# Tuning a nanobody against an ArnR1-like winged helix protein

The target is an ArnR1-like winged helix-turn-helix domain-containing protein from the TACK group.

Target sequence: MGENHSFRSQPDEQPNQLRLLIMLHNIGATEASKALTIVQISEWTRMEAPELEVHLQKLIELGYAQHFRSEETDKYHLTTDGIRKVLSLYS

Starting nanobody, numbered sequentially along the chain: EVQLVESGGGLVQPGGSLTLSCAASGFISSSDTMAWYRQAPGKKRELVAYIFSSGTIIYMKSVKGRFTISRDNAKNSVYLQMNSLRAEDTAVYYCAAERLEEFTAYWGQGTLVTVSS

The predicted pose of the binder on its target:
Amino acid sequence: MGENHSFRSQPDEQPNQLRLLIMLHNIGATEASKALTIVQISEWTRMEAPELEVHLQKLIELGYAQHFRSEETDKYHLTTDGIRKVLSLYS
Amino acid sequence: EVQLVESGGGLVQPGGSLTLSCAASGFISSSDTMAWYRQAPGKKRELVAYIFSSGTIIYMKSVKGRFTISRDNAKNSVYLQMNSLRAEDTAVYYCAAERLEEFTAYWGQGTLVTVSS
């Protein structure tokens, strides 16, 4: 029987996009000069490439991250709102 | 309170096509993200495709160019058009809805797709 019920993630089962948000904050990707490529983020976070792009896009849709193209590759960093969101998780 | 029901699975020959549907009941916002996942026997559930409220679509490499995700907000439905099917596409396909601001996901029961000659 598959699941027809809604469920909420537990704190110890945090969604990967939330875990990614926290990791980006911890490694200091918090402004354009410290923005990271997908390869760099994958190396720091140990997240598999197939889902990393999706999780970054989720953060962008929430306004917690943004990206820009530099040297033929996309780079990502947290927005002020993203930083604020991380800090709210620890209060 | 949100329920997702997948349909359209079945047996299809390699190279064939199939359309999966996912009907949502309960409150689904146009700002929710919709996705298809799949799980083959003995394997982890894997992402197939995402469609964001912004209209951004992301496909996994293994299905890009063969599968198309779409949504119909008026019908609270999401679809997966699967073309050029291969044996490795055999799996139970799950619809998911995510409320990104709440970090919450809802899952359907799944529909079986078997690609076999």

All structures and binding effects described here are computed predictions, not measurements.

## CDR2 and CDR3 along the target's helices

The first mutant combines S54K, I58K and E101M. As far as binding goes, the set is predicted to be detrimental, so the starting design remains the parent. In the parent, CDR2's S54 hydrogen-bonds to target E61, its neighbor I58 rests on target E53, V54 and Q57, and CDR3's E101 lies against target L62. The mutant has no reliable pose, so the loss cannot be traced to any one replacement.

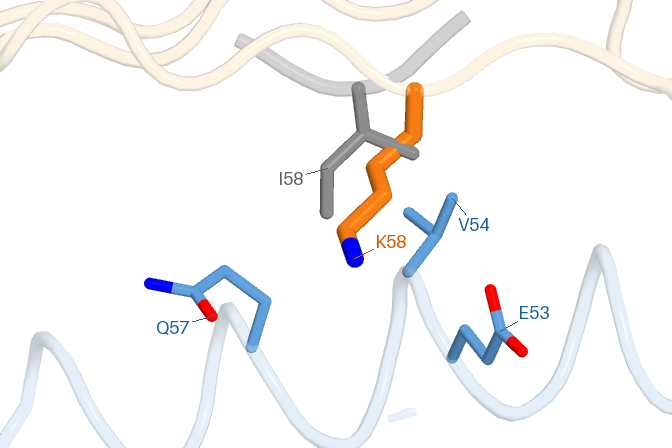
I58K beside target E53, V54 and Q57, with the old side chain gray, the new one orange and target residues blue. Here and below, any dashes link polar atoms that lie close in one sampled model; the text follows the consensus of the predictions, so the two can differ.

Next comes E101L alone. In silico, its affinity improves over the parent. Both side chains contact target L62, but leucine probably suits that nonpolar partner better than a charged glutamate does. The pose shifts, and binder I58, M60 and Y106 lose their respective contacts with target Q57, P50 and S6. E101L is carried forward.

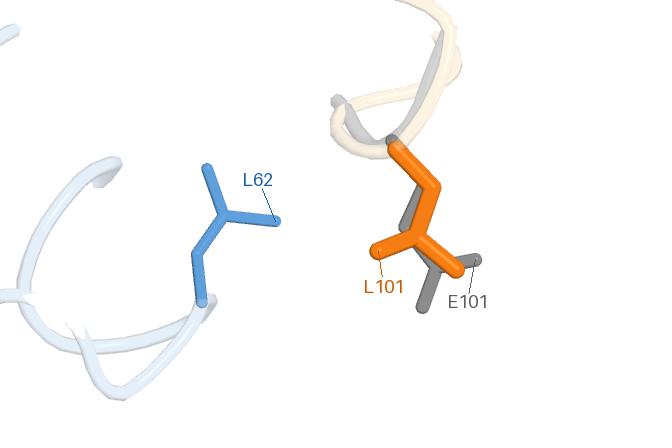
E101L next to target L62.

The takeaway for T104V, also in CDR3, is that predicted binding holds steady. Threonine has no consistent partner, whereas valine leans on target R8 in a shifted pose. The added contact brings no clear gain, and the parent keeps threonine.

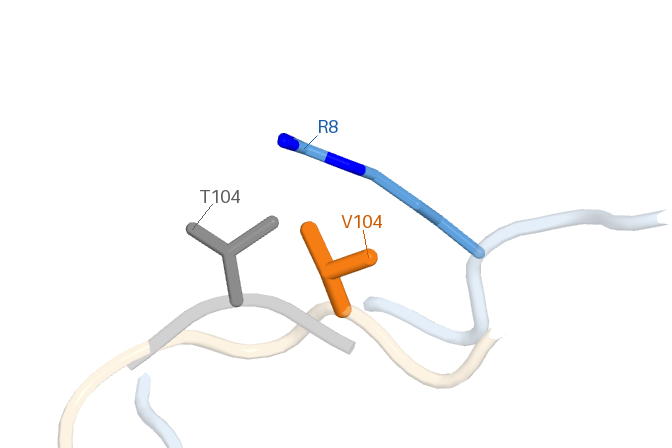
T104V with target R8.

Back in CDR2, I58L is predicted to render the binder less potent. Isoleucine contacts target E53 and V54, and leucine also reaches Q57, so the contacts alone do not explain the decline. Isoleucine, which branches closer to the backbone, may fit this helix surface better, and it stays.

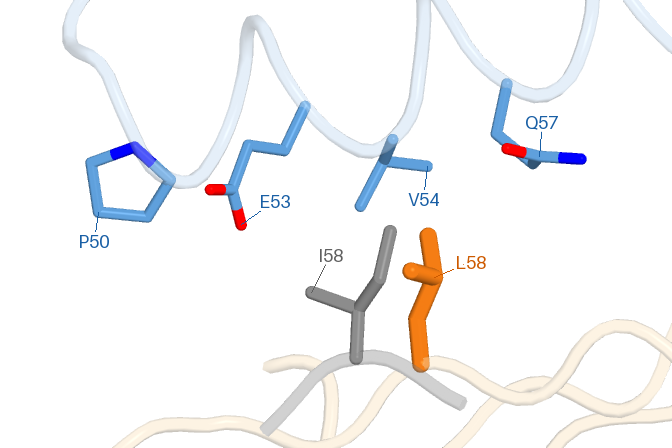
I58L among target P50, E53, V54 and Q57.

## CDR3 and the target's N-terminal stretch

With F103Y and A105E in place, the binder is expected to outbind the parent. Tyrosine preserves the ring's contacts with target P15, Q17 and L18, and its backbone gains a hydrogen bond to target S9. Binder position 105 gives up its own backbone pairing with S9, and the new glutamate only grazes target F7. Both replacements are kept, though neither can be credited alone.

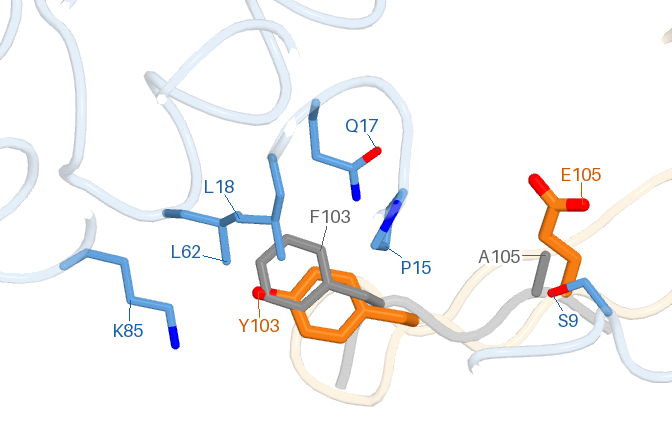
F103Y and A105E with target S9, P15, Q17, L18, L62 and K85.

T104V now returns on this new parent. For modelled binding, the replacement is neutral. Threonine and valine are similar in shape and both merely brush target R8, so exchanging a hydroxyl for a methyl seems to matter little. The parent is unchanged.

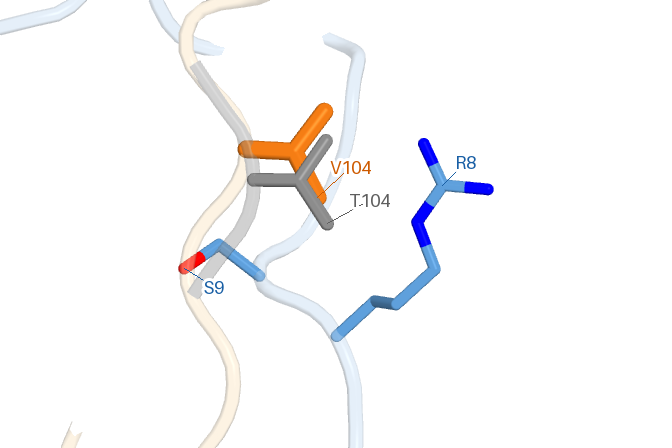
T104V near target R8 and S9.

## Around target Q57 and K58

The next mutant carries T56I in CDR2, and its computed affinity surpasses the parent's. Old and new side chains both sit against target Q57. Isoleucine is larger and less polar, so it may cover the glutamine's methylene groups more effectively. T56I joins the parent.

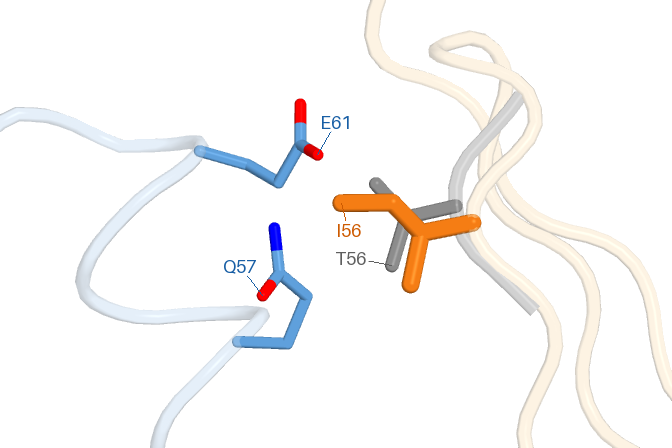
T56I beside target Q57 and E61.

For L100Y, Y103H and E105R together, predicted binding deteriorates sharply. In the parent, binder L100 rests on target K58, binder Y103 lies on target P15 and L18, and binder E105 skims target N4 and H5. In the mutant's shifted pose, Y100 only brushes target E61 and L62, and H103 does the same to target Q14 and Q17. The new arginine lands near target K58, which is also positive. Lost packing and charge repulsion are both plausible causes, and the set is dropped.

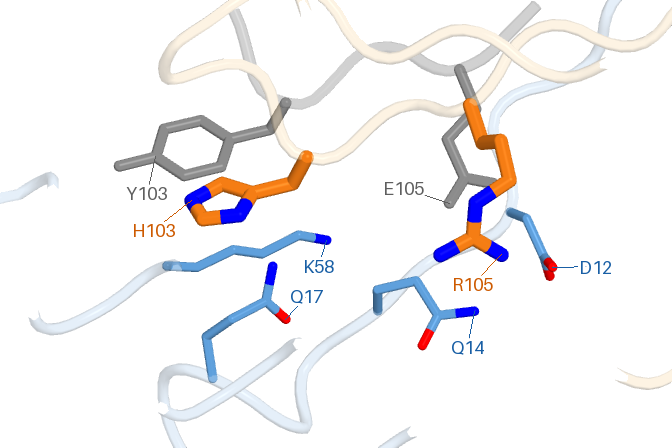
Y103H and E105R with target D12, Q14, Q17 and K58, the old binder overlaid on the new pose.

Combining I58R, L100M and E102N makes the binder far less potent in the prediction. The parent's I58 contacts target E53 and V54, its L100 contacts target K58, and its E102 has no regular partner. A long, charged arginine may fit poorly against target V54, but without a dependable pose this is conjecture. None of the three is kept.

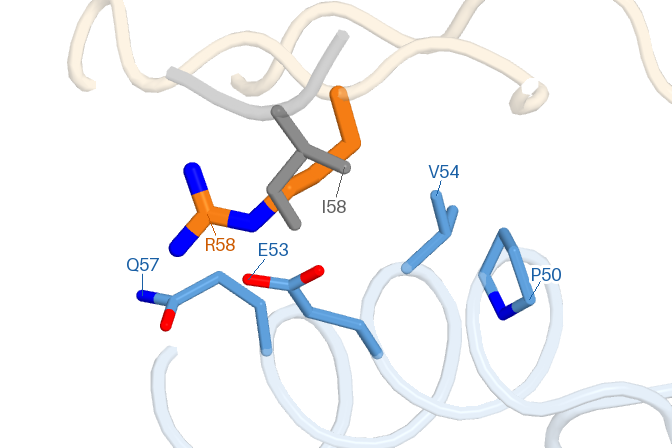
I58R with target P50, E53, V54 and Q57.

With F52G in CDR2, the modelled binder underperforms the parent. Phenylalanine spreads across target V54, Q57, K58 and E61, while glycine scarcely reaches E61. As the pose shifts, binder L47 meets target E51, binder S53 hydrogen-bonds to target E61, and binder T104 settles on target R8. These gains apparently cannot make up for the ring, so F52 stays.

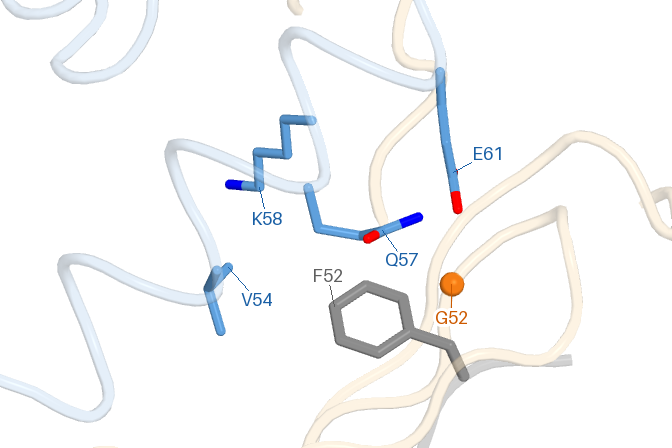
F52G facing target V54, Q57, K58 and E61.

## CDR3 around target P15 and L18

The pair L100P and Y103S is predicted to be strongly detrimental to binding. Proline loses leucine's contact with target K58, and serine holds on to target P15 but not L18. The pose moves, bringing binder L47 against target E51. Both replacements remove nonpolar bulk, and proline may also distort the loop. The parent stands.

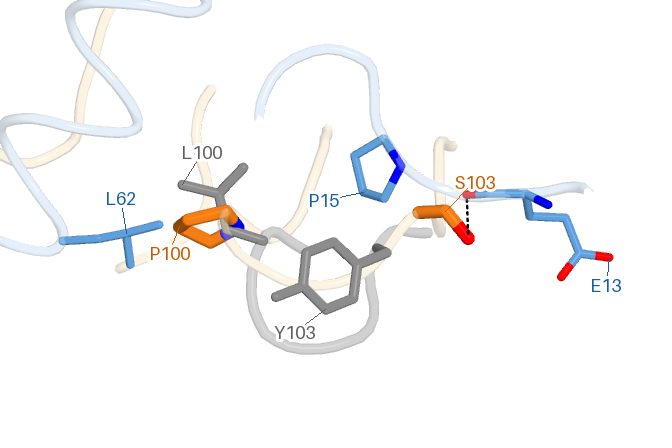
Y103S and L100P with target E13, P15 and L62, the old binder overlaid on the new pose.

Another CDR3 mutant carries E102L, E105A and Y106P. In silico, its affinity falls far below the parent's. Position 102 has no lasting contact before or after. E105's faint touch on target N4 and H5 disappears, as does Y106's packing against H5. In the altered pose, binder Y103 also leaves target L18, suggesting that the disruption spreads along the loop. The set is discarded.

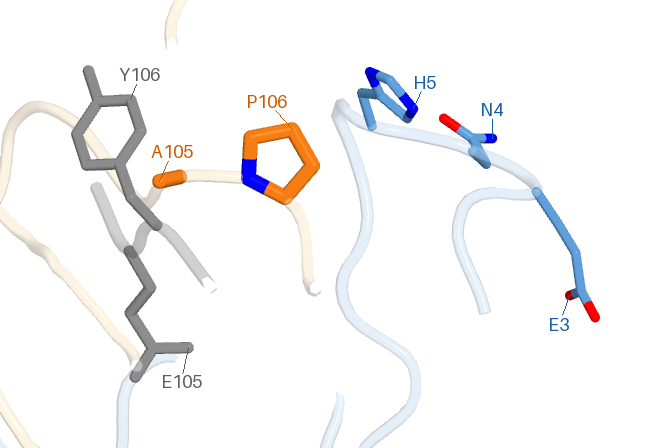
E105A and Y106P near target E3, N4 and H5.

The takeaway for Y103V alone is that computed binding deteriorates. Tyrosine spans target P15 and L18, whereas valine, in a shifted pose, sits against target E13, Q14 and P15. The backbone of binder L100 gains a hydrogen bond to target Q17, apparently too little to compensate. This single replacement suggests that a ring able to reach L18 matters, and tyrosine is retained.

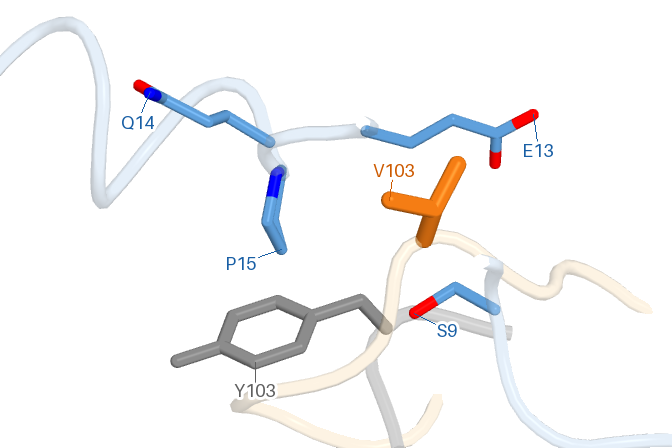
Y103V with target S9, E13, Q14 and P15, the old binder overlaid on the new pose.

With I58L, Y103R and T104Q, the binder is expected to trail the parent by a wide margin. In the parent, I58 lies on target E53 and V54, Y103 covers target P15 and L18, and T104 grazes target H5. No trustworthy pose emerges for comparison. I58L is unfavorable alone, and arginine may be a poor match for the nonpolar patch, but their shares are unknown. The parent carries on.

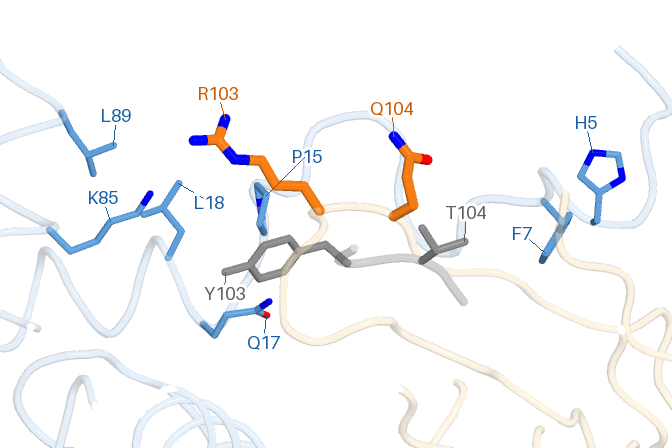
Y103R and T104Q with target H5, F7, P15, Q17, L18, K85 and L89.

Pairing S54G with Y103R renders the binder much less potent, according to the prediction. Glycine lacks the hydroxyl that serine offers target E61, and arginine replaces the ring on target P15 and L18. This mutant cannot be placed with confidence either, and it is set aside. Suspicion falls on the recurring Y103R, although neither mutant isolates it.

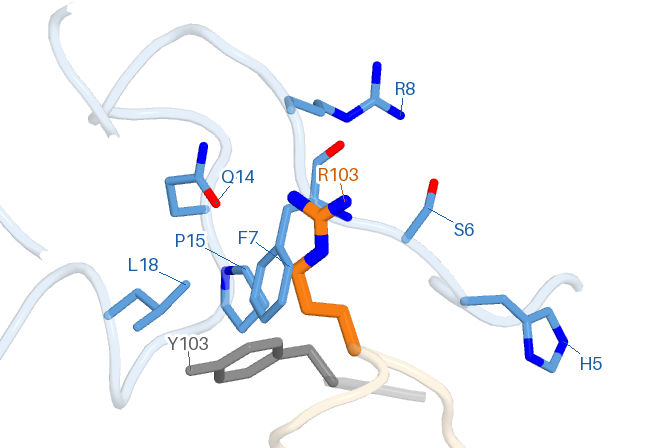
Y103R overlaid on the earlier design's pose, with target H5, S6, F7, R8, Q14, P15 and L18.

T33P in CDR1 is tried with Y103F and T104V. As far as binding goes, the combination is predicted to be beneficial, and all three are kept. Position 33 has no stable target contact as either residue. Phenylalanine leaves target P15, keeps L18 and adds Q17, L62 and K85. Valine rests on target R8, where threonine only brushed target H5.

In the shifted pose, the backbone of binder L4 hydrogen-bonds to target S6, while binder E105 pairs backbones with target S9 and forms a salt bridge to target K58. Removing two hydroxyls may let CDR3 seat differently, but the gain belongs to the set, especially since T104V alone is neutral on earlier parents.

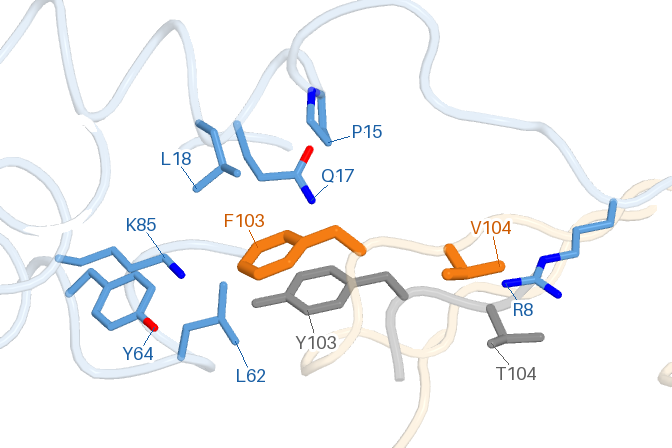
Y103F and T104V with target R8, P15, Q17, L18, L62, Y64 and K85.

## The whole interface

This last mutant is the best design overall, with predicted binding far better than the start and a confidently modelled interface. It carries T33P, T56I, E101L, T104V and A105E, with position 103 back at its original phenylalanine.

Final sequence: EVQLVESGGGLVQPGGSLTLSCAASGFISSSDPMAWYRQAPGKKRELVAYIFSSGIIIYMKSVKGRFTISRDNAKNSVYLQMNSLRAEDTAVYYCAAERLLEFVEYWGQGTLVTVSS

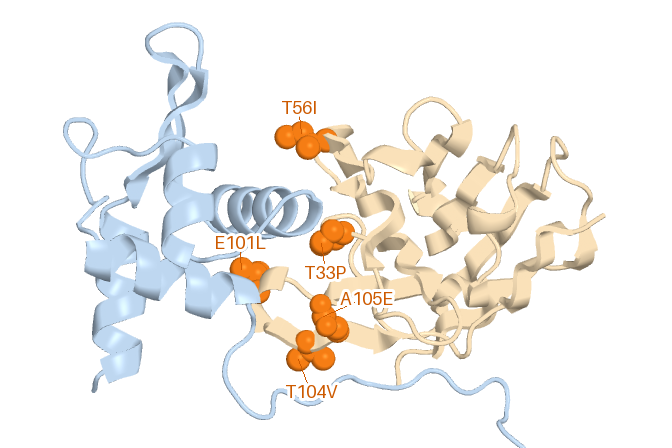
The final complex, with the target pale blue, the binder pale orange and side chains that differ from the start as orange spheres.

The predictions favor a CDR2 that covers the target helix from E53 to E61 with aromatic and branched nonpolar side chains: Y50, F52, I56 and I58. Binder S54 adds a hydrogen bond to target E61.

In CDR3, they favor leucine over glutamate at 101, although it has no steady contact in the final pose, and phenylalanine or tyrosine at 103 against target L18. Binder L100 packs beside target K58, whose charge is met by binder E98 and E105. Backbone hydrogen bonds from binder L4, E105 and W107 hold the target's N-terminal loop.

The predictions disfavor shrinking the rings at binder positions 52 and 103, and even the modest change to leucine at 58. On weaker evidence, drawn from combined replacements, they also argue against positive charge at binder positions 58, 103 or 105 and proline at 100 or 106.